# Reviewing a minibinder against a DhaL domain-containing protein

The target is a DhaL domain-containing protein from a Chloroflexota bacterium, and the sequence used here may be a single domain of it. The site is a largely nonpolar surface formed by several helices and their neighbouring loops.

Target sequence: MDASMTERSPFKELDGNDLKRIFGAGTVWLERNAPFINSLNVFPVPDGDTGTNMLLTMQTAMRQANANHSPNAGEISAAISHGALLGARGNSGVILSQILRGMARGMDKREKIDATLFAEAGQARKN

Starting minibinder, 76 residues: MKKAKEEEEFLKELEEIAKEYIKKLEKKGKKKKPIKIIIILFFLGIMFAIYVLNKDVSKKEIKKIFKKVLEFIFNI

In silico complex, binder last:
């Protein structure tokens, strides 16, 4: 009869500081793995600077995000998107910035988001 | 500590999902394949970071989110 708090485990809501940590970790992941990816011949003819361009794009995005001290998820996602646009390098950087812009638009003005909105915000670029 | 093995297993699950989509890119002859593969790997890192930072989060839901992101990348 008692309400079961464990019947479903909803995602923990994420604020702007959580977004900084998540995208920061993704940027470190990209930094550590870009040289590895280039060495694996997993592409028919890799663009020699595609991984570097994405990394540089994310570094600028994270500088903008870290300069913004708001805990508001919408504000931090907008800072990430703005920084990525300003720092976009090459075709891969532009594409990444467009994805991040769509995510920021989906999170607009929200203080906190859950992770399911994260995926839906990523799809909002075209709409 | 005991969760480190679980984290490694989940990372492998995410890698398998990414490999499926990379194979789909190769089969379908999608434009910008090398760029899309690198973006897929970036978002693999993002999904794993969400899992690690939100240990109470359902692995099933994270995989669901990842697949939605991969479908978006596949179609751009």
């Amino acid at each position: 009869m008692d309400a079961s708090m464990t019947e479903r485990s909803p995602f923990k809501e994420l604020d702007g500081n959580d977004l900084k940590r998540i995208f920061g970790a993704g940027t470190v992941w990209l930094e550590r793995n870009a040289p590895f990816i280039n060495s694996l011949n997993v592409f028919p003819v890799p663009d020699g600077d595609t991984g570097t361009n994405m990394l540089l794009t994310m570094q600028t995005a994270m500088r903008q995000a870290n300069a913004n001290h708001s805990p508001n998820a919408g504000e931090i996602s907008a800072a990430i998107s703005h920084g990525a646009l300003l720092g976009a390098r090459g075709n891969s950087g532009v594409i990444l910035s467009q994805i991040l812009r769509g995510m920021a638009r989906g999170m607009d003005k929200r203080e906190k988001i859950d992770a399911t909105l994260f995926a839906e915000a990523g799809q909002a670029r075209k709409n | 500590m005991k969760k480190a093995k679980e984290e490694e297993e989940f990372l492998k699950e995410l890698e398998e999902i990414a490999k499926e989509y990379i194979k789909k890119l190769e089969k379908k002859g999608k434009k910008k394949k090398p760029i899309k593969i690198i973006i897929i790997l970036f978002f693999l890192g993002i999904m794993f970071a969400i899992y690690v930072l939100n240990k109470d989060v359902s692995k099933k839901e994270i995989k669901k989110i990842f697949k939605k992101v991969l479908e978006f990348i596949f179609n751009i």

At the start, binder helix 2 lies across the site. Its beginning sits near target F43 and I95, its middle meets W29, M54 and I99, and its end reaches I22 and F118. Binder helix 3 rests against target F11 and the stretch from A115 to Q123.

All structures and changes in binding described here come from a model's predictions of the interface, with nothing measured. Each candidate is compared with the parent, the best design so far, and its swaps carry forward only if it ranks better.

## P34K and I46M

With P34K and I46M together, the candidate ranks far better than the starting design. Early in helix 2, binder P34 lies against target F43, whereas K34 hydrogen-bonds to the backbone of target V45 and touches D47. A long, positively charged side chain plausibly suits a loop offering backbone carbonyls and an acidic residue.

Binder M46 keeps the isoleucine's partners, target I22, F23 and F118, with a more flexible nonpolar chain. Binder helix 1 also gains contact with target F36 and L40. The two swaps cannot be credited separately, and both pass into the new parent.

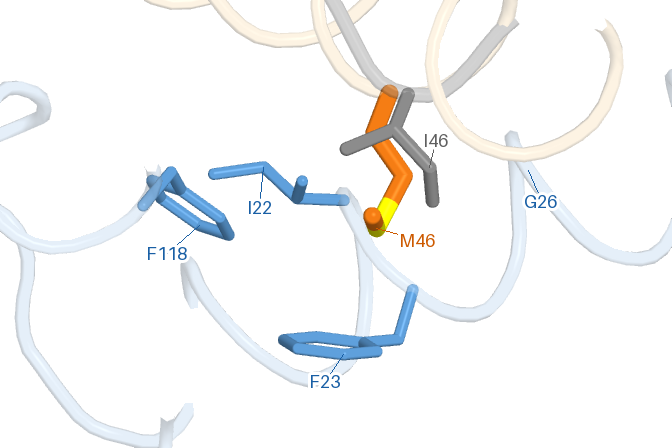
Binder I46M beside target I22, F23 and F118, with the old side chain in gray, the new one in orange and target residues in blue. Dashes in these pictures mark polar contacts in a single prediction; the text goes by what most predictions agree on, which may be fewer bonds.

## L44Q

L44Q ranks better and is kept. In the middle of helix 2, the leucine touches target W29 and F36, while the glutamine retains only W29. Helix 1 loses its recent contacts with target F36 and L40, and binder I37 and I38 pick up target L40 and I37, respectively. Glutamine can lie against a ring while leaving its polar tip in water, which may let helix 2 settle differently.

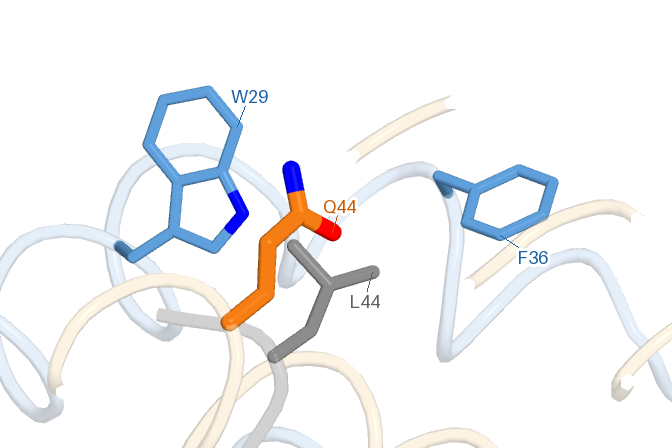
Binder L44Q with target W29 and F36.

## I38G

Removing a helix 2 side chain through I38G gives a candidate that ranks better. The isoleucine packs against target L30, I37, T50 and M54, a patch that glycine only grazes. Nearby, however, binder K34 gains a hydrogen bond to the backbone of target N38, and binder I35 reaches target N91. One reading is that less bulk lets this end of the helix seat more closely. G38 joins the parent.

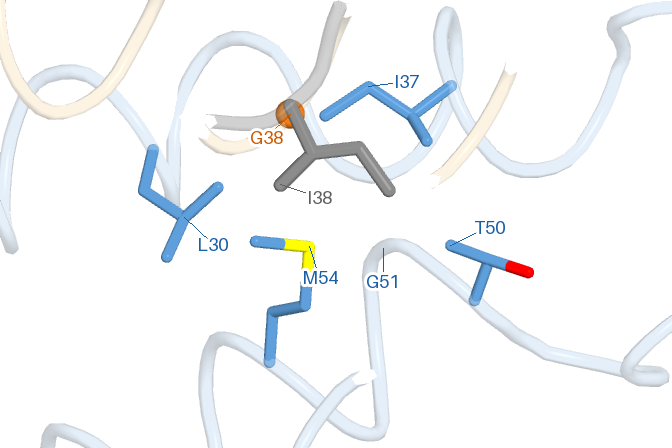
Binder I38G facing target L30, I37, T50 and M54.

## I35T

I35T leaves the ranking about where it is, so the parent keeps I35. Near the start of helix 2, the isoleucine contacts target N91, S92 and I95, and threonine holds on to S92 and I95. Its similar branched shape may be enough for this partly polar patch.

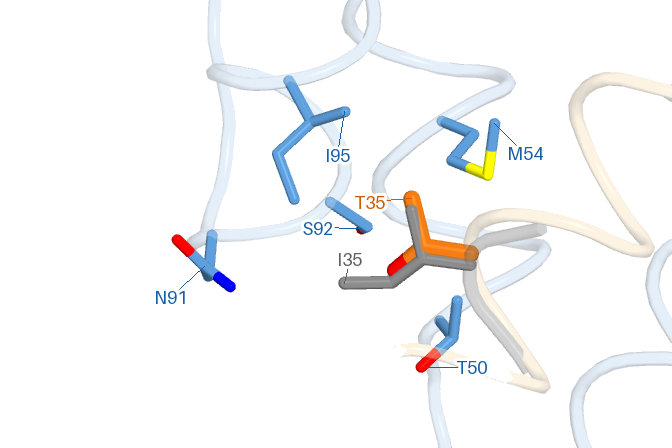
Binder I35T near target N91, S92 and I95.

## L11Y, L41M, F42Y and M46A

The combination of L11Y, L41M, F42Y and M46A ranks far worse and is dropped. On helix 1, Y11 meets target W29 just as the leucine does. On helix 2, M41 keeps target N33, F36 and I37 but loses W29. Binder Y42 adds a hydrogen bond to the backbone of target F23 and trades L96 for L30, while binder A46 gives up the methionine's packing against target I22, F23 and F118.

A hydroxyl in a mostly nonpolar pocket could be costly despite its hydrogen bond, and so could the space left by alanine. This candidate does not separate those possibilities.

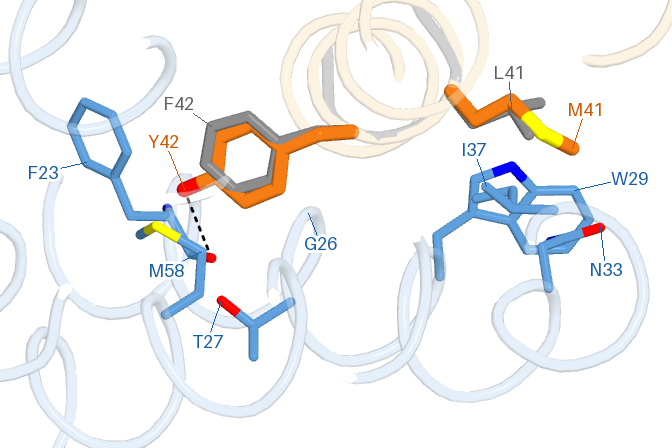
Binder F42Y and L41M among target F23, G26, W29, N33, I37 and M58.

## F72K

F72K ranks about the same as the parent and is not adopted. The helix 3 phenylalanine rests on target G122, whereas lysine only brushes A119, E120 and A121. Binder V69 and I73 gain contacts with target F118 and I99, so other parts of the helix may make up for the missing ring.

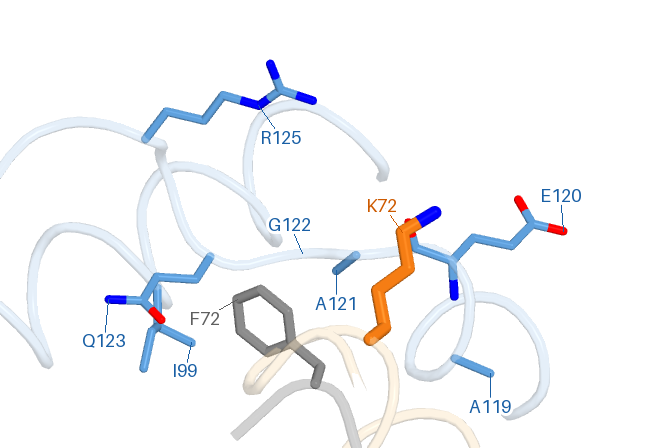
Binder F72K alongside target A119, E120, A121 and G122.

## K68E

Reversing a helix 3 charge with K68E makes no real difference to the ranking. Both side chains lie against target A119, suggesting that this contact uses their carbon stems and is indifferent to the charge at the tip. K68 stays.

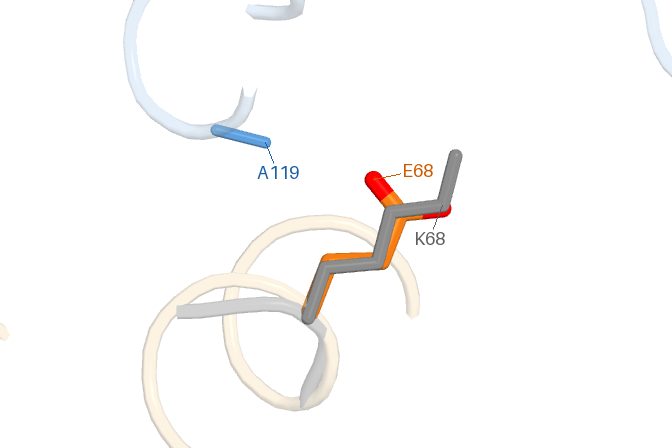
Binder K68E next to target A119.

## F43L

The F43L candidate ranks level with the parent, which remains in place. From the middle of helix 2, the phenylalanine covers target I99 and M103, while the smaller leucine only just reaches M103. Binder I73 comes into contact with target I99, possibly offsetting the loss.

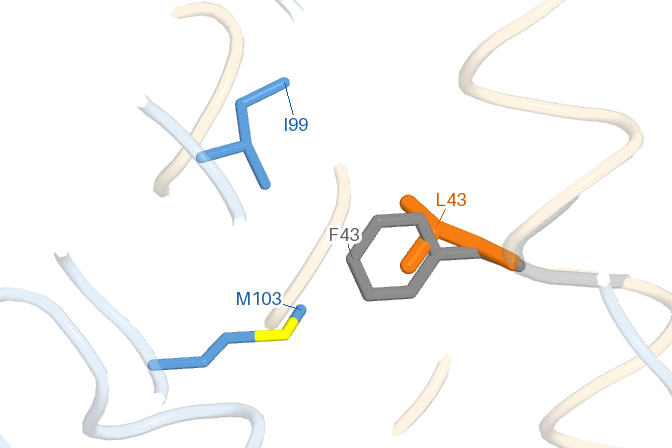
Binder F43L with target I99 and M103.

## I50E and E61I

Paired, I50E and E61I rank worse, and neither is kept. Late in helix 2, binder I50 sits among target I22, A115 and F118, but glutamate retains only A115. On helix 3, binder E61 touches target F11, whereas isoleucine finds no lasting partner. Putting a charge into the nonpolar patch is a likely cost, although the swap at 61 may contribute too.

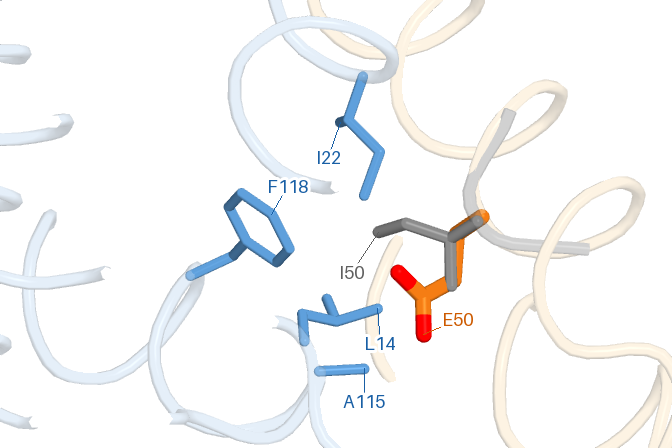
Binder I50E among target L14, I22, A115 and F118.

## K33M and I65V

K33M with I65V ranks about the same, leaving the parent unchanged. At the start of helix 2, position 33 only skims target N41 with either side chain. On helix 3, shortening I65 to valine keeps target T116 and exchanges A115 for F11. A peripheral swap and a conservative one seem to disturb little.

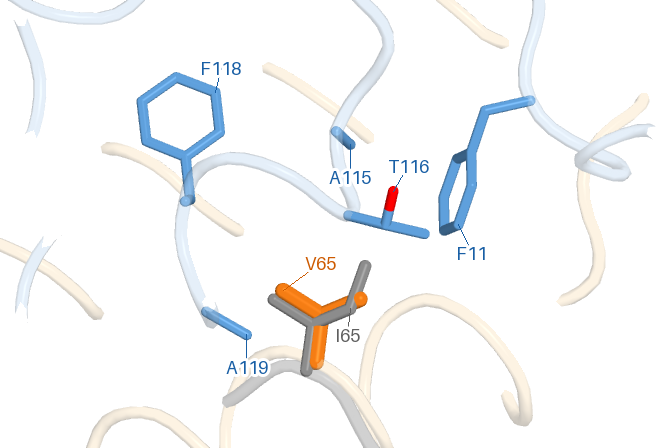
Binder I65V near target F11, A115 and T116.

## F43Q and K68R

The ranking holds steady with F43Q and K68R, so neither carries forward. Like leucine before it, glutamine at 43 loses target I99 and makes only glancing contact with M103. Binder R68 keeps the lysine's contact with target A119, and binder Q44 gains a hydrogen bond to target W29. The ring at 43 again appears dispensable, despite its nonpolar neighbours.

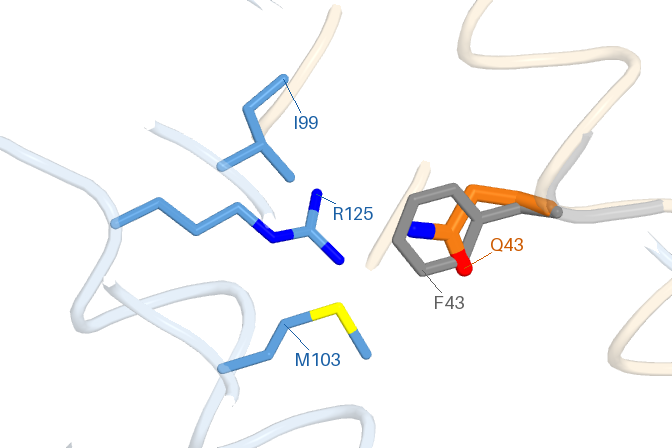
Binder F43Q with target I99, M103 and R125.

## I39P

On its own, I39P ranks far worse and is discarded. The isoleucine spans target M54 and I99, while proline reaches only M54. The losses extend back along the binder: K32 leaves target I95, and K34 loses its packing and hydrogen bond with target N38. Proline lacks the backbone NH used in helical hydrogen bonding, so it probably distorts helix 2 and displaces the residues leading into it.

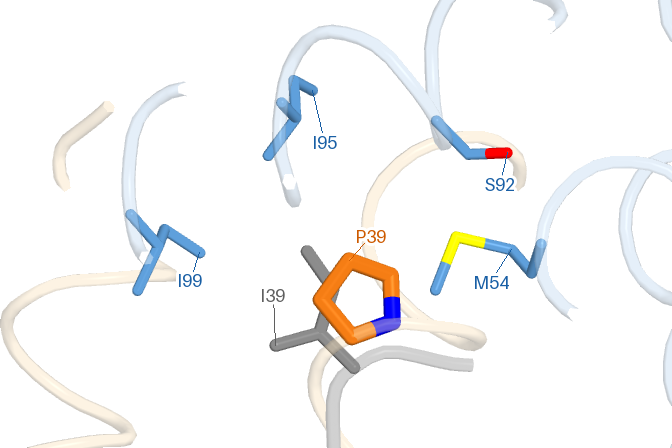
Binder I39P facing target M54, S92, I95 and I99.

## I39L and F72V

A candidate carrying I39L and F72V ranks on a par with the parent and is set aside. Binder L39 preserves the contacts with target M54 and I99, and binder V72 still rests on target G122. Leucine is nonpolar and sits comfortably in a helix, which fits the idea that position 39 needs those properties more than one exact shape.

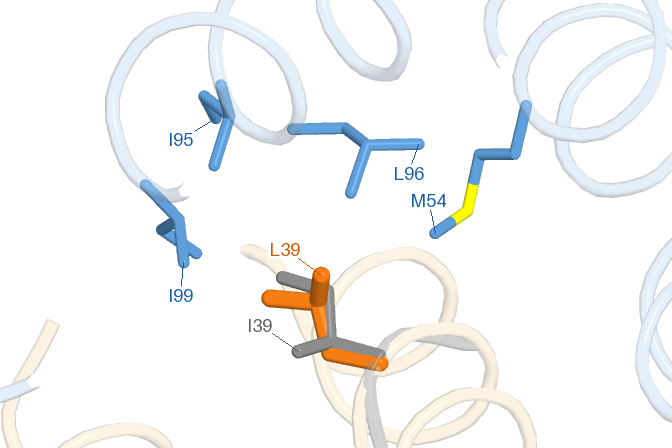
Binder I39L beside target M54, I95, L96 and I99.

## I39L, L53I, D56Y and V57I

Combining I39L, L53I, D56Y and V57I yields a candidate that ranks better and becomes the parent. Binder L39 now touches target L96 as well as M54 and I99. At the end of helix 2, I53 keeps the leucine's partners, target D18, R21 and I22.

More changes in the binder loop that follows. D56 has no stable partner, but Y56 lies against target F11. Position 57 shifts from target F11 to K12, and binder N54 hydrogen-bonds to the backbone of target F11. Aromatic packing and a better-seated loop could explain the gain, though no single swap is isolated.

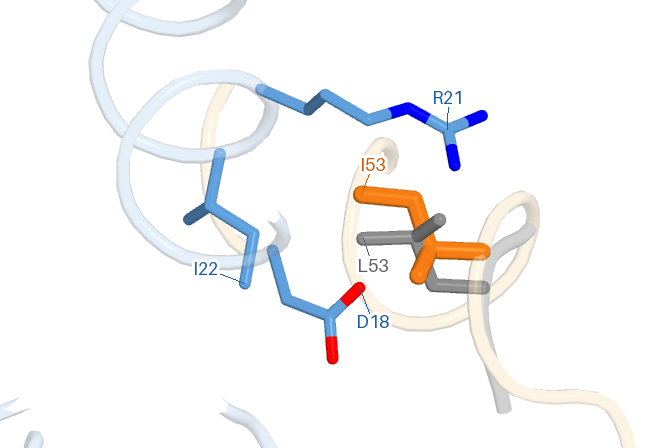
Binder L53I against target D18, R21 and I22.

## L41F

L41F ranks much like the new parent, so L41 is retained. The ring keeps the leucine's contacts with target N33, F36 and I37 and adds W29, while binder I37 loses target L40. There seems to be room for an aromatic on this flank of helix 2, without any predicted benefit from filling it.

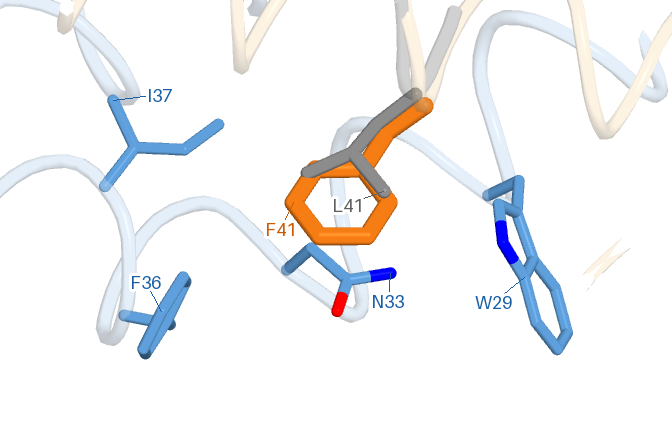
Binder L41F among target W29, N33, F36 and I37.

## E8K

E8K has no appreciable effect on the ranking and is not kept. Neither glutamate nor lysine at this helix 1 position makes sustained contact with the target, which probably explains why the charge matters so little.

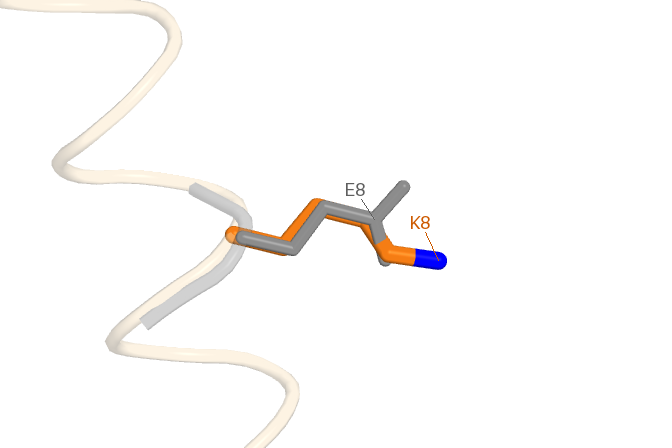
Binder E8K, with no target residue near enough to draw.

## K34L

With K34L, the candidate ranks about the same. In the parent, the lysine hydrogen-bonds to the backbones of target N38, L40 and D47 and also touches V42 and T50. Leucine gives up those bonds and packs against target L40, N41 and T50. Nonpolar packing can apparently substitute, which cautions against attributing the earlier gain from P34K and I46M to lysine's charge. The parent keeps K34.

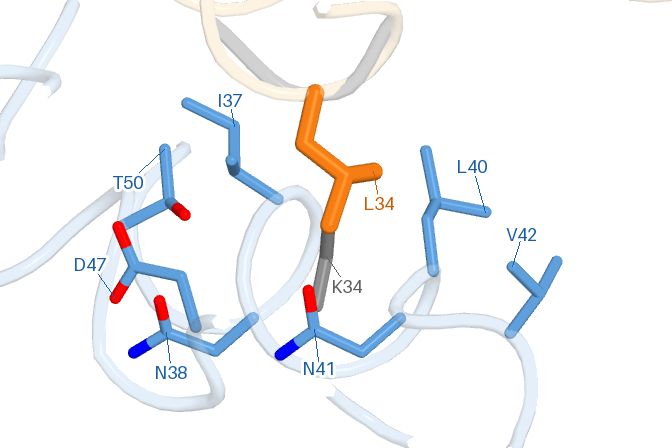
Binder K34L near target N38, L40, N41, V42, D47 and T50.

## Y56K

Y56K ranks neither better nor worse, and Y56 remains. Lysine lies against target F11 as tyrosine does, presumably through its long carbon chain. This loop position therefore does not seem to require an aromatic ring.

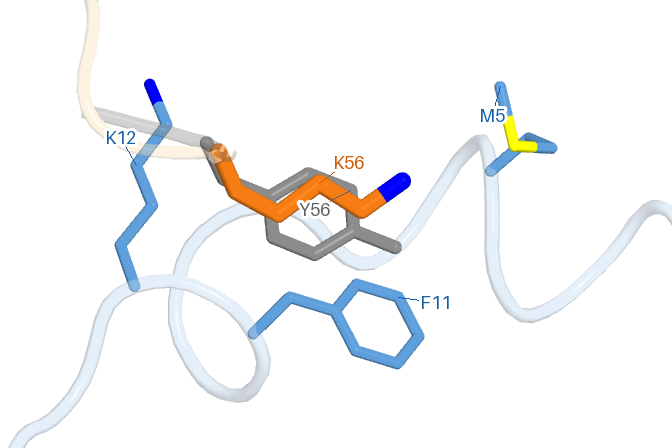
Binder Y56K with target M5, F11 and K12.

## E16K, L41Y, F42L and Y56N

Together, E16K, L41Y, F42L and Y56N rank level with the parent and are not taken up. Position 16 on helix 1 has no regular target contact before or after. Binder Y41 adds target W29 to the leucine's contacts, and binder N56 stays against target F11 while hydrogen-bonding to its backbone.

Binder L42 keeps target G26 and M58 but loses the phenylalanine's reach to F23 and L96. A smaller nonpolar residue is thus tolerated at 42 in this combination, although the other swaps could be masking a cost.

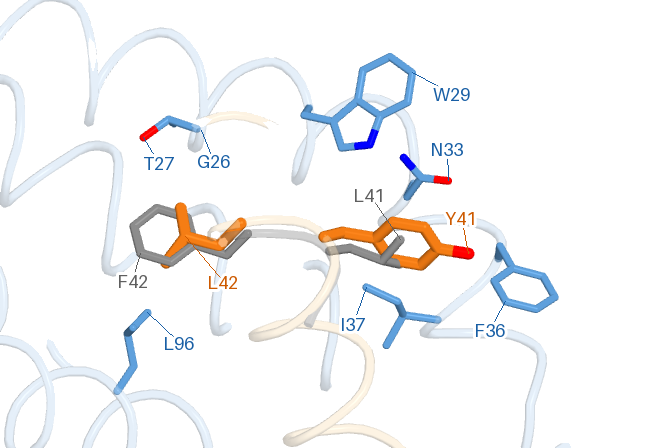
Binder F42L and L41Y among target G26, W29, N33, F36, I37 and L96.

## The final design and what the predictions favor

The best design carries P34K, I38G, I39L, L44Q, I46M, L53I, D56Y and V57I. It ranks far better than the start, and its interface is predicted with confidence.

Final sequence: MKKAKEEEEFLKELEEIAKEYIKKLEKKGKKKKKIKIGLILFFQGMMFAIYVINKYISKKEIKKIFKKVLEFIFNI

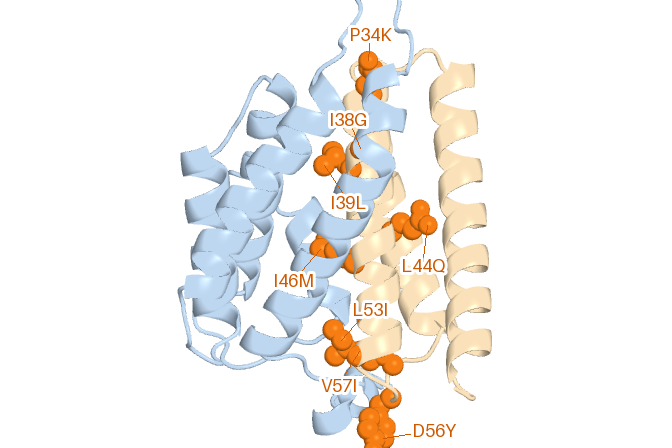
The whole final complex, with the target in pale blue, the binder in pale orange and side chains that differ from the start as orange spheres.

The predictions favor an unbroken helix 2 with a nonpolar face along the site. Binder L39 meets target M54, L96 and I99, binder F42 sits among target F23, G26, M58 and L96, and binder M46 and I50 share the patch around target I22 and F118. More bulk is not always preferred: the gains traceable to single swaps come from glycine at binder position 38 and from glutamine at 44, beside target W29.

Around this core, the modelled preferences are looser. Binder position 34 can meet the target loop with lysine or leucine, and 41 accepts leucine or an aromatic. Position 56 reaches target F11 as tyrosine, lysine or asparagine, where the original aspartate does not. Binder positions 35, 43, 65, 68 and 72 tolerate the replacements tried.

The clearest thing to avoid is proline at binder position 39. With less certainty, because the swaps come in groups, the predictions also argue against a negative charge at 50 and against pairing tyrosine at 42 with alanine at 46. They favor keeping these core positions nonpolar and large enough to reach their partners, while leaving 38 small.